Q: The target is the Rap1a immunity protein domain-containing protein from Enterobacterales.

Target sequence: MSGEKFLAAWLAKDNEQEQLKANMYLLGVMDATEGKSWCGYTVALPGSLRESIYSYFRKLPENRKKEAAVSLITEALAQDLPCKKGVQP

Starting minibinder sequence: MKDFFEMSKEERLEAYKETLEEVAKEEGMSTEELLKMAEEDLKKNGIKNYSEESVMGYAMYFN

A: Every structure and binding outcome here is computed by prediction, not measured.

Q: The first trial is S54Y/Y61T. The binder's S54, in helix 3, sits against target G28, D31 and A32. Its loop residue Y61 touches target M1, A9, K21, A22 and Y25 and hydrogen-bonds to E18. Does the pair reduce predicted affinity?

A: Yes, greatly. The binder can no longer be placed with confidence. Tyrosine may be too large for position 54, and threonine too small to replace a ring, but the effects cannot be separated.

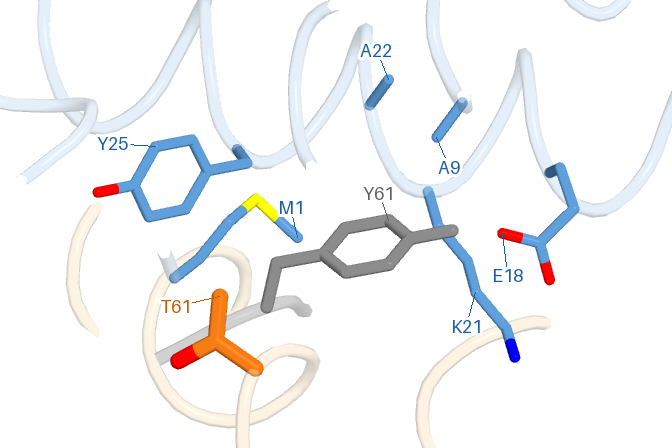
Y61T beside target M1, A9, E18, K21, A22 and Y25, with the old side chain gray, the new one orange and target residues blue. Here and below, any dashes link polar atoms that lie close in one sampled model; a bond that most other predictions lack is treated as absent in the text.

Q: S54N/G57L changes the same serine along with G57, whose backbone hydrogen-bonds to that of target Y25. Is it a downgrade from the start?

A: Yes, a large predicted downgrade, with no reliable bound arrangement. Both mutations add bulk where helix 3 lies close to the target, so crowding is plausible.

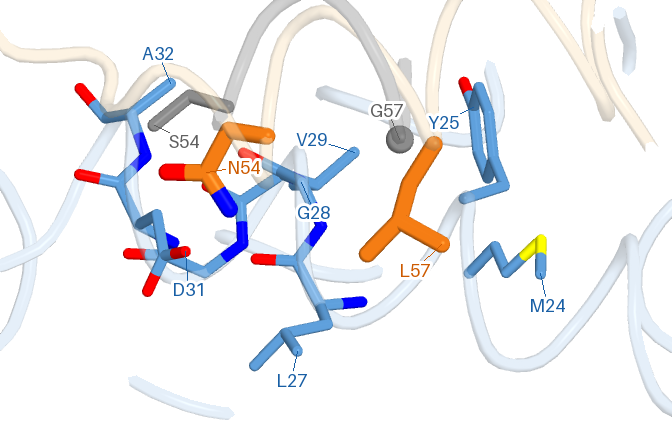
S54N/G57L laid onto the earlier design's pose, beside target M24, Y25, L27, G28, V29, M30, D31 and A32.

Q: The binder's loop residue I47 rests on target A32 and T33. Gain, loss or no change from I47Y/S54N?

A: A large predicted loss, so the starting design stays. The binder's placement is again uncertain. S54N is a suspect because it recurs, though tyrosine could also overfill position 47.

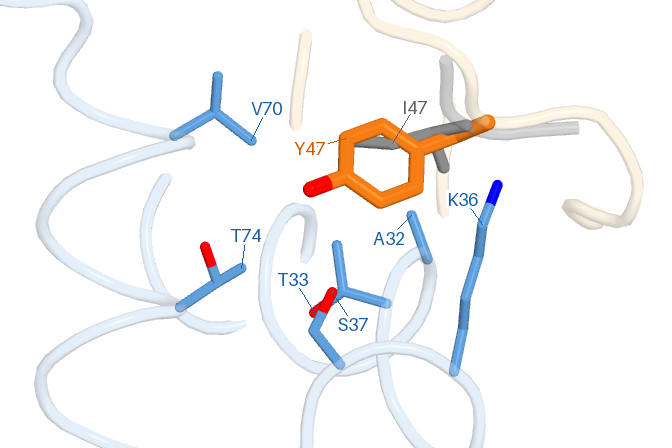
I47Y near target A32, T33, K36, S37, V70 and T74.

Q: F4, in the binder's opening loop, lies against target L20, N23, M24 and L27. Does F4L give the target a stronger partner?

A: Yes, it is predicted to be stronger and becomes the best design so far. Leucine touches the same residues. Elsewhere, binder V23 reaches target K21 and binder F62 reaches target Y25, while binder F5 leaves target N23. A smaller hydrophobic side chain may let this design settle more closely.

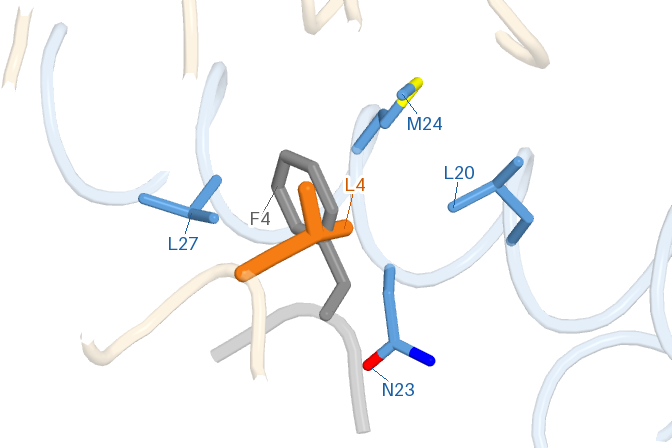
F4L with target L20, N23, M24 and L27.

Q: With F4L kept, E6D/S54V alters a binder loop glutamate with no lasting contact and the serine facing target G28, D31 and A32. Does it reduce affinity?

A: Yes, predicted affinity drops sharply, and no dependable complex emerges. Branched valine may be too wide for position 54 and is a poor helix former, although E6D could contribute.

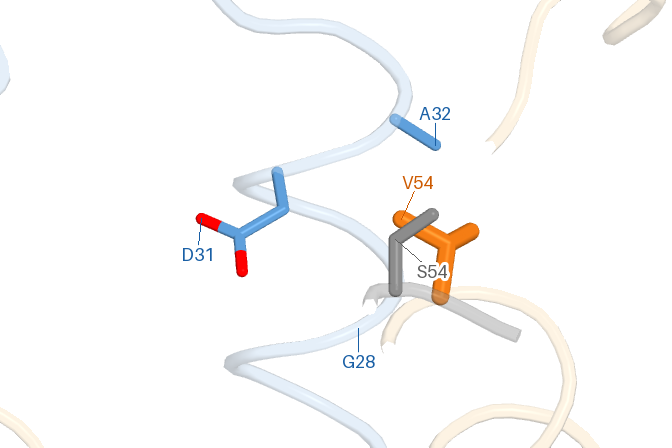
S54V with target G28, D31 and A32.

Q: Y58, in the binder's helix 3, contacts target Y25, V29 and V70. Should Y58V count as a downgrade?

A: Yes, a predicted downgrade. Valine reaches only target Y25, which binder F62 no longer touches. Binder S51 and S54 gain hydrogen bonds to target D31, but these apparently cannot replace the ring's hydrophobic coverage.

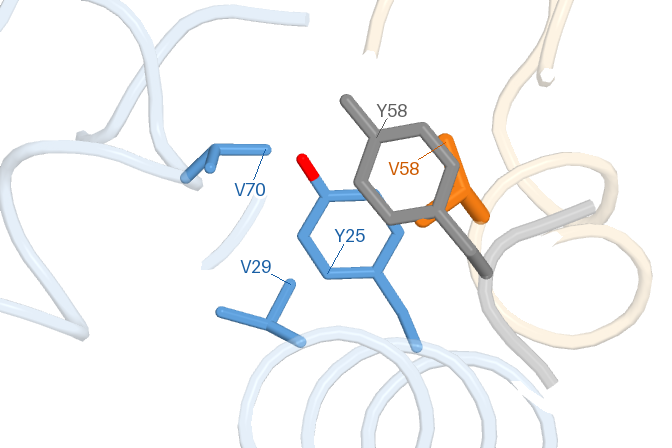
Y58V with target Y25, V29 and V70.

Q: Next is D3N/M60I/Y61F. Binder D3 forms a salt bridge with target R50, M60 touches target K21 and M24, and Y61 hydrogen-bonds to target E18. Gain, loss or no change?

A: Essentially no predicted change, and the mutations are not kept. I60 holds the same contacts, and F61 retains most ring contacts without the hydrogen bond. The salt bridge disappears, as does the one from binder E26 to target K21. This suggests that the ring at 61 matters more than its hydroxyl.

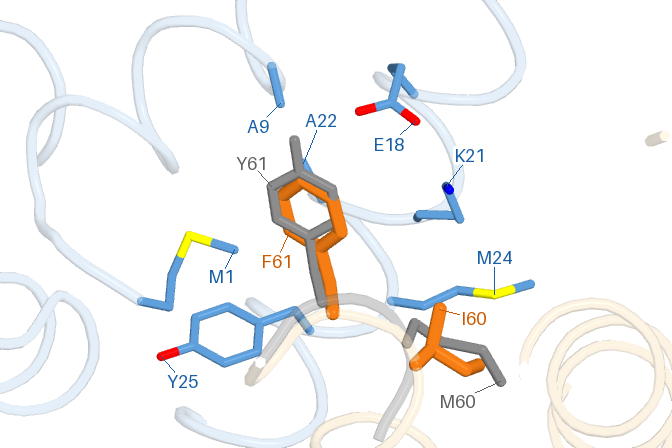
Y61F and M60I with target M1, A9, E18, K21, A22, M24 and Y25.

Q: L4F/Y16L/E22L restores phenylalanine at the target's L20 patch and alters helix 1, where Y16 touches target M24 and E22 hydrogen-bonds to target Q17. Is this a stronger partner?

A: No, it is predicted to be much weaker. F4 misses target L20, L16 still touches target M24, and L22 has no stable partner. Undoing F4L and losing the hydrogen bond may both hurt, but these modest shifts do not explain so large a drop.

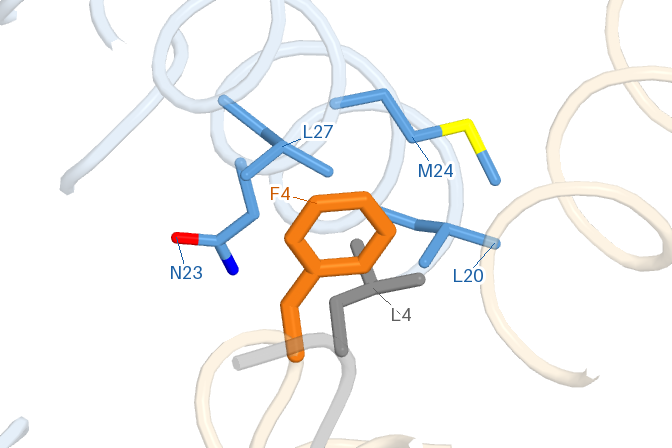
L4F with target L20, N23, M24 and L27.

Q: E22F/F62V changes that glutamate and the binder's F62, which touches target Y25 and shares a backbone hydrogen bond with target M1. Does it reduce affinity?

A: Yes, modelled affinity falls. F22 lies against target Q17 without a hydrogen bond, V62 disengages, and binder G57 loses its backbone bond to target Y25. Either mutation could be responsible.

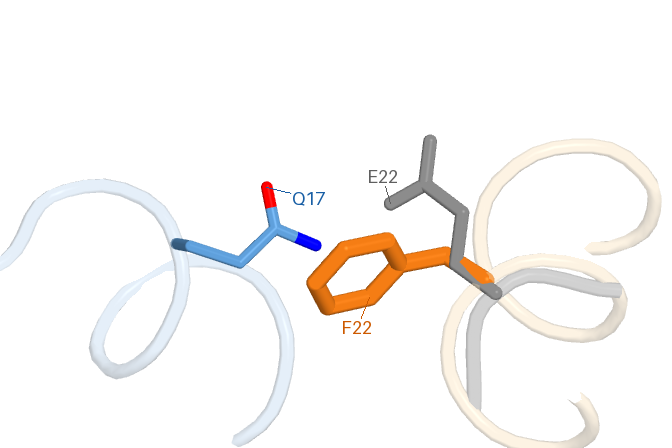
E22F beside target Q17.

Q: The binder's loop residue N49 leans on target K36. Is N49K a downgrade?

A: Yes, the prediction is worse. The lysine only grazes target A32 and K36, and binder S54 and F62 also lose some packing. Placing a positive charge beside the target's lysine is probably unfavorable.

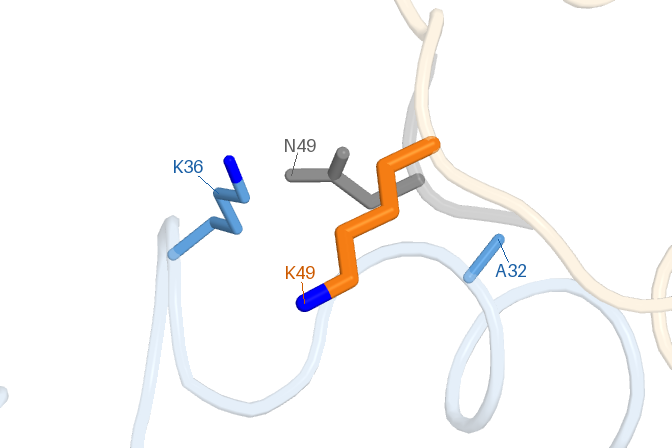
N49K with target A32 and K36.

Q: M1S/S54A replaces the binder's first residue, which has no persistent contact, and the serine against target G28, D31 and A32. Gain, loss or no change?

A: A predicted gain, and both mutations join F4L. S1 stays free, A54 touches target D31 and A32, and binder K48 and N49 gain backbone hydrogen bonds to target K36. Alanine is small and favors helices, which could suit this close approach, though its effect is not isolated from M1S.

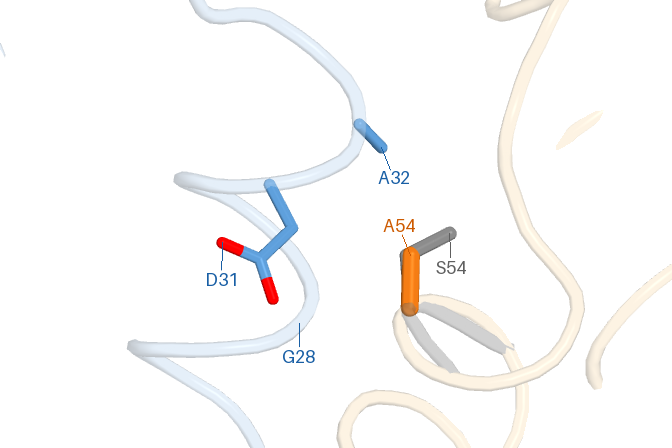
S54A with target G28, D31 and A32.

Q: L4F/F5L swaps two binder neighbors. L4 covers target L20, N23, M24 and L27, while F5 touches target N23, L26, L27, M30, P46 and R50. Does the swap make a stronger partner?

A: No, it is predicted to be equivalent and is not kept. F4 covers the same patch, L5 keeps target L27, M30 and P46, and binder E6 also reaches P46. The larger residue at 4 may offset the smaller one at 5, so leucine's advantage at 4 seems to depend on context.

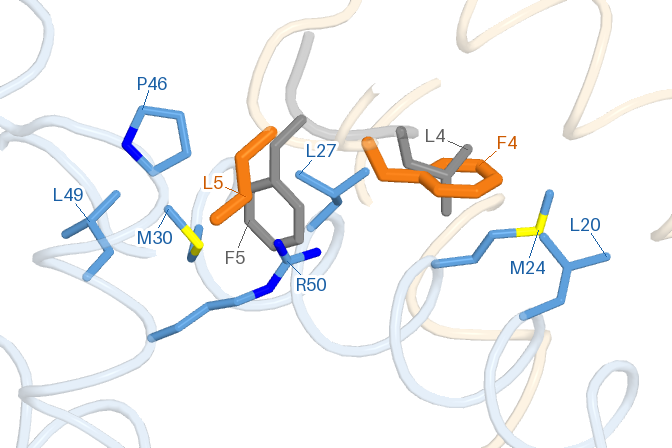
F5L and L4F with target L20, M24, L27, M30, P46, L49 and R50.

Q: Binder E26 pairs with the charge of target K21, and I47 now touches target A32, T33 and V70. Does E26L/I47E reduce affinity?

A: Yes, expected affinity falls steeply, with no trustworthy placement. The pair removes a salt-bridge partner and puts a charge against a largely nonpolar patch, and either could be costly.

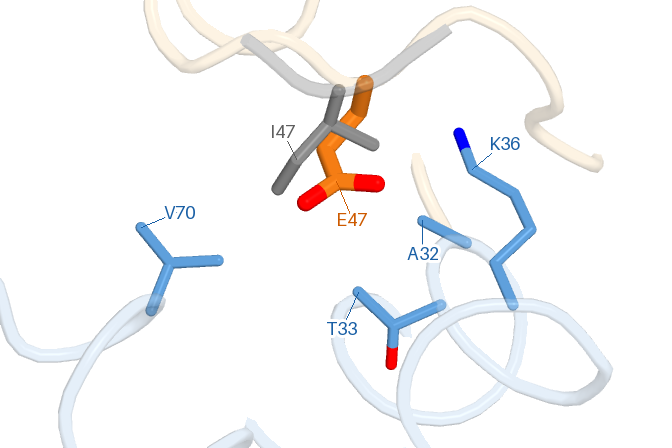
I47E with target A32, T33, K36 and V70.

Q: Next is T19M/N45H/N49D. T19 in helix 1 touches target M24, N45 in helix 2 touches target V70, and N49 has a backbone hydrogen bond to target K36. Is it a downgrade?

A: No, a predicted upgrade, and all three enter the best design so far. M19 spans target Q17, L20, K21 and M24, H45 touches target A68 and V70, and D49 keeps the backbone bond. Wider packing and a negative charge near K36 may all help, but none can be credited alone.

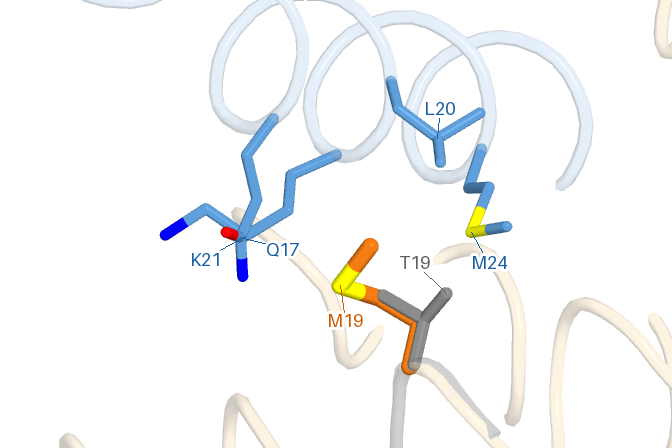
T19M with target Q17, L20, K21 and M24.

Q: D3W/E26N replaces the binder acids that form salt bridges with target R50 and K21. Gain, loss or no change?

A: A predicted loss. W3 merely brushes target N23, N26 finds no regular partner, and binder F5, R12 and F62 lose some packing. Giving up both charge pairs is a plausible cause.

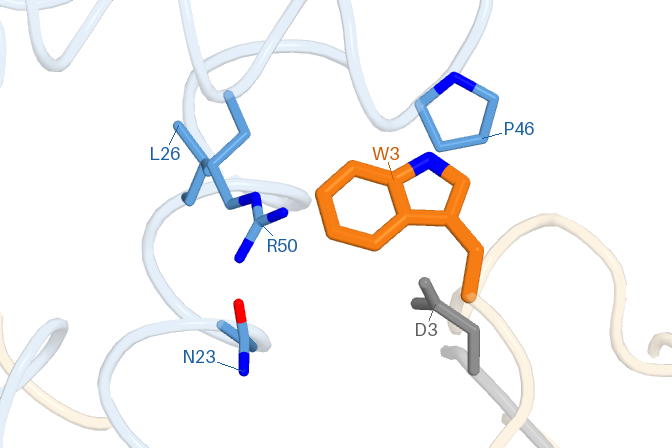
D3W near target N23, L26, P46 and R50.

Q: E53D/M56I changes residues in the binder's helix 3 that make no sustained target contact. Is this a stronger partner?

A: No, an equivalent one by prediction, so it is not carried forward. Neither new residue engages the target, which probably explains why these conservative mutations are tolerated.

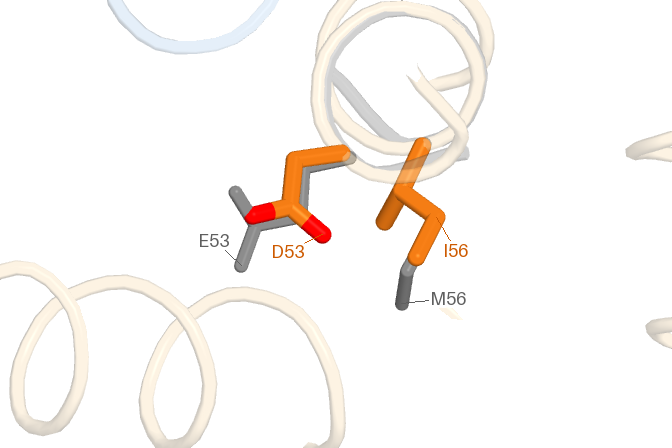
E53D and M56I, with no target residue close enough to be drawn.

Q: In D3N/G57M/Y61F, the old residues supply the salt bridge to target R50, the backbone bond to target Y25 and the hydrogen bond to target E18. Does it reduce affinity?

A: Yes, computed affinity is lower. N3 loses the bridge and F61 the hydrogen bond. M57 keeps its backbone bond and touches target M24, L27, G28 and D31, but binder L4 and F5 lose contacts. Methionine may be displacing that loop. D3N and Y61F were tolerated earlier, though in a different combination, so G57M is only a suspect.

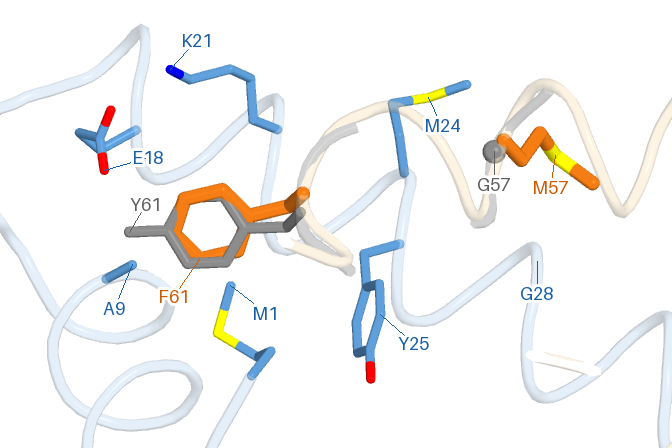
Y61F and G57M with target M1, A9, E18, K21, M24, Y25 and G28.

Q: D3L/D49A removes the binder acids beside target R50 and K36. Should it count as a downgrade?

A: Yes, a predicted downgrade. L3 makes no lasting contact, although A49 keeps the backbone bond. Binder R12 leaves target L27, and binder E53 approaches the like charge of target D31. Poorer charge matching is a likely reason.

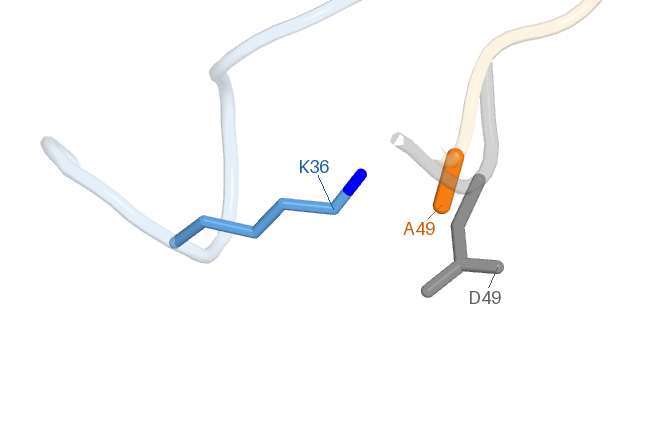
D49A beside target K36.

Q: Which design is best overall?

A: The one carrying M1S/F4L/T19M/N45H/N49D/S54A. It is predicted to bind far better than the start, with a confidently modelled interface.

Its sequence: SKDLFEMSKEERLEAYKEMLEEVAKEEGMSTEELLKMAEEDLKKHGIKDYSEEAVMGYAMYFN

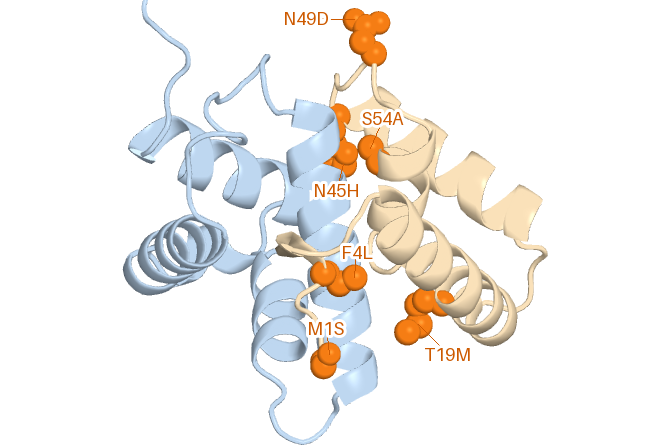
The final complex, with the target pale blue, the binder pale orange and side chains that differ from the start as orange spheres.

Q: What does this target want from a binder?

A: The predictions favor hydrophobic coverage of the target helix around M24 and L27, supplied by binder L4, F5, Y16, M19 and M60. They favor aromatic rings at binder positions 58, 61 and 62 around target Y25, with the clearest evidence at 58. Helix 3 appears to need small residues where it comes closest, alanine at 54 and glycine at 57. Nearby, binder I47 covers target A32 and T33, and H45 covers target A68 and V70. At the edges, acids at binder positions 3, 26 and 49 complement target R50, K21 and K36, respectively.

The predictions disfavor valine at 58 and lysine at 49. With less certainty, because the mutations came in combinations, they also disfavor bulk at 54 or 57, a charge or large ring at 47, small replacements for the rings at 61 and 62, hydrophobic replacements for E22, and removing the edge acids in pairs.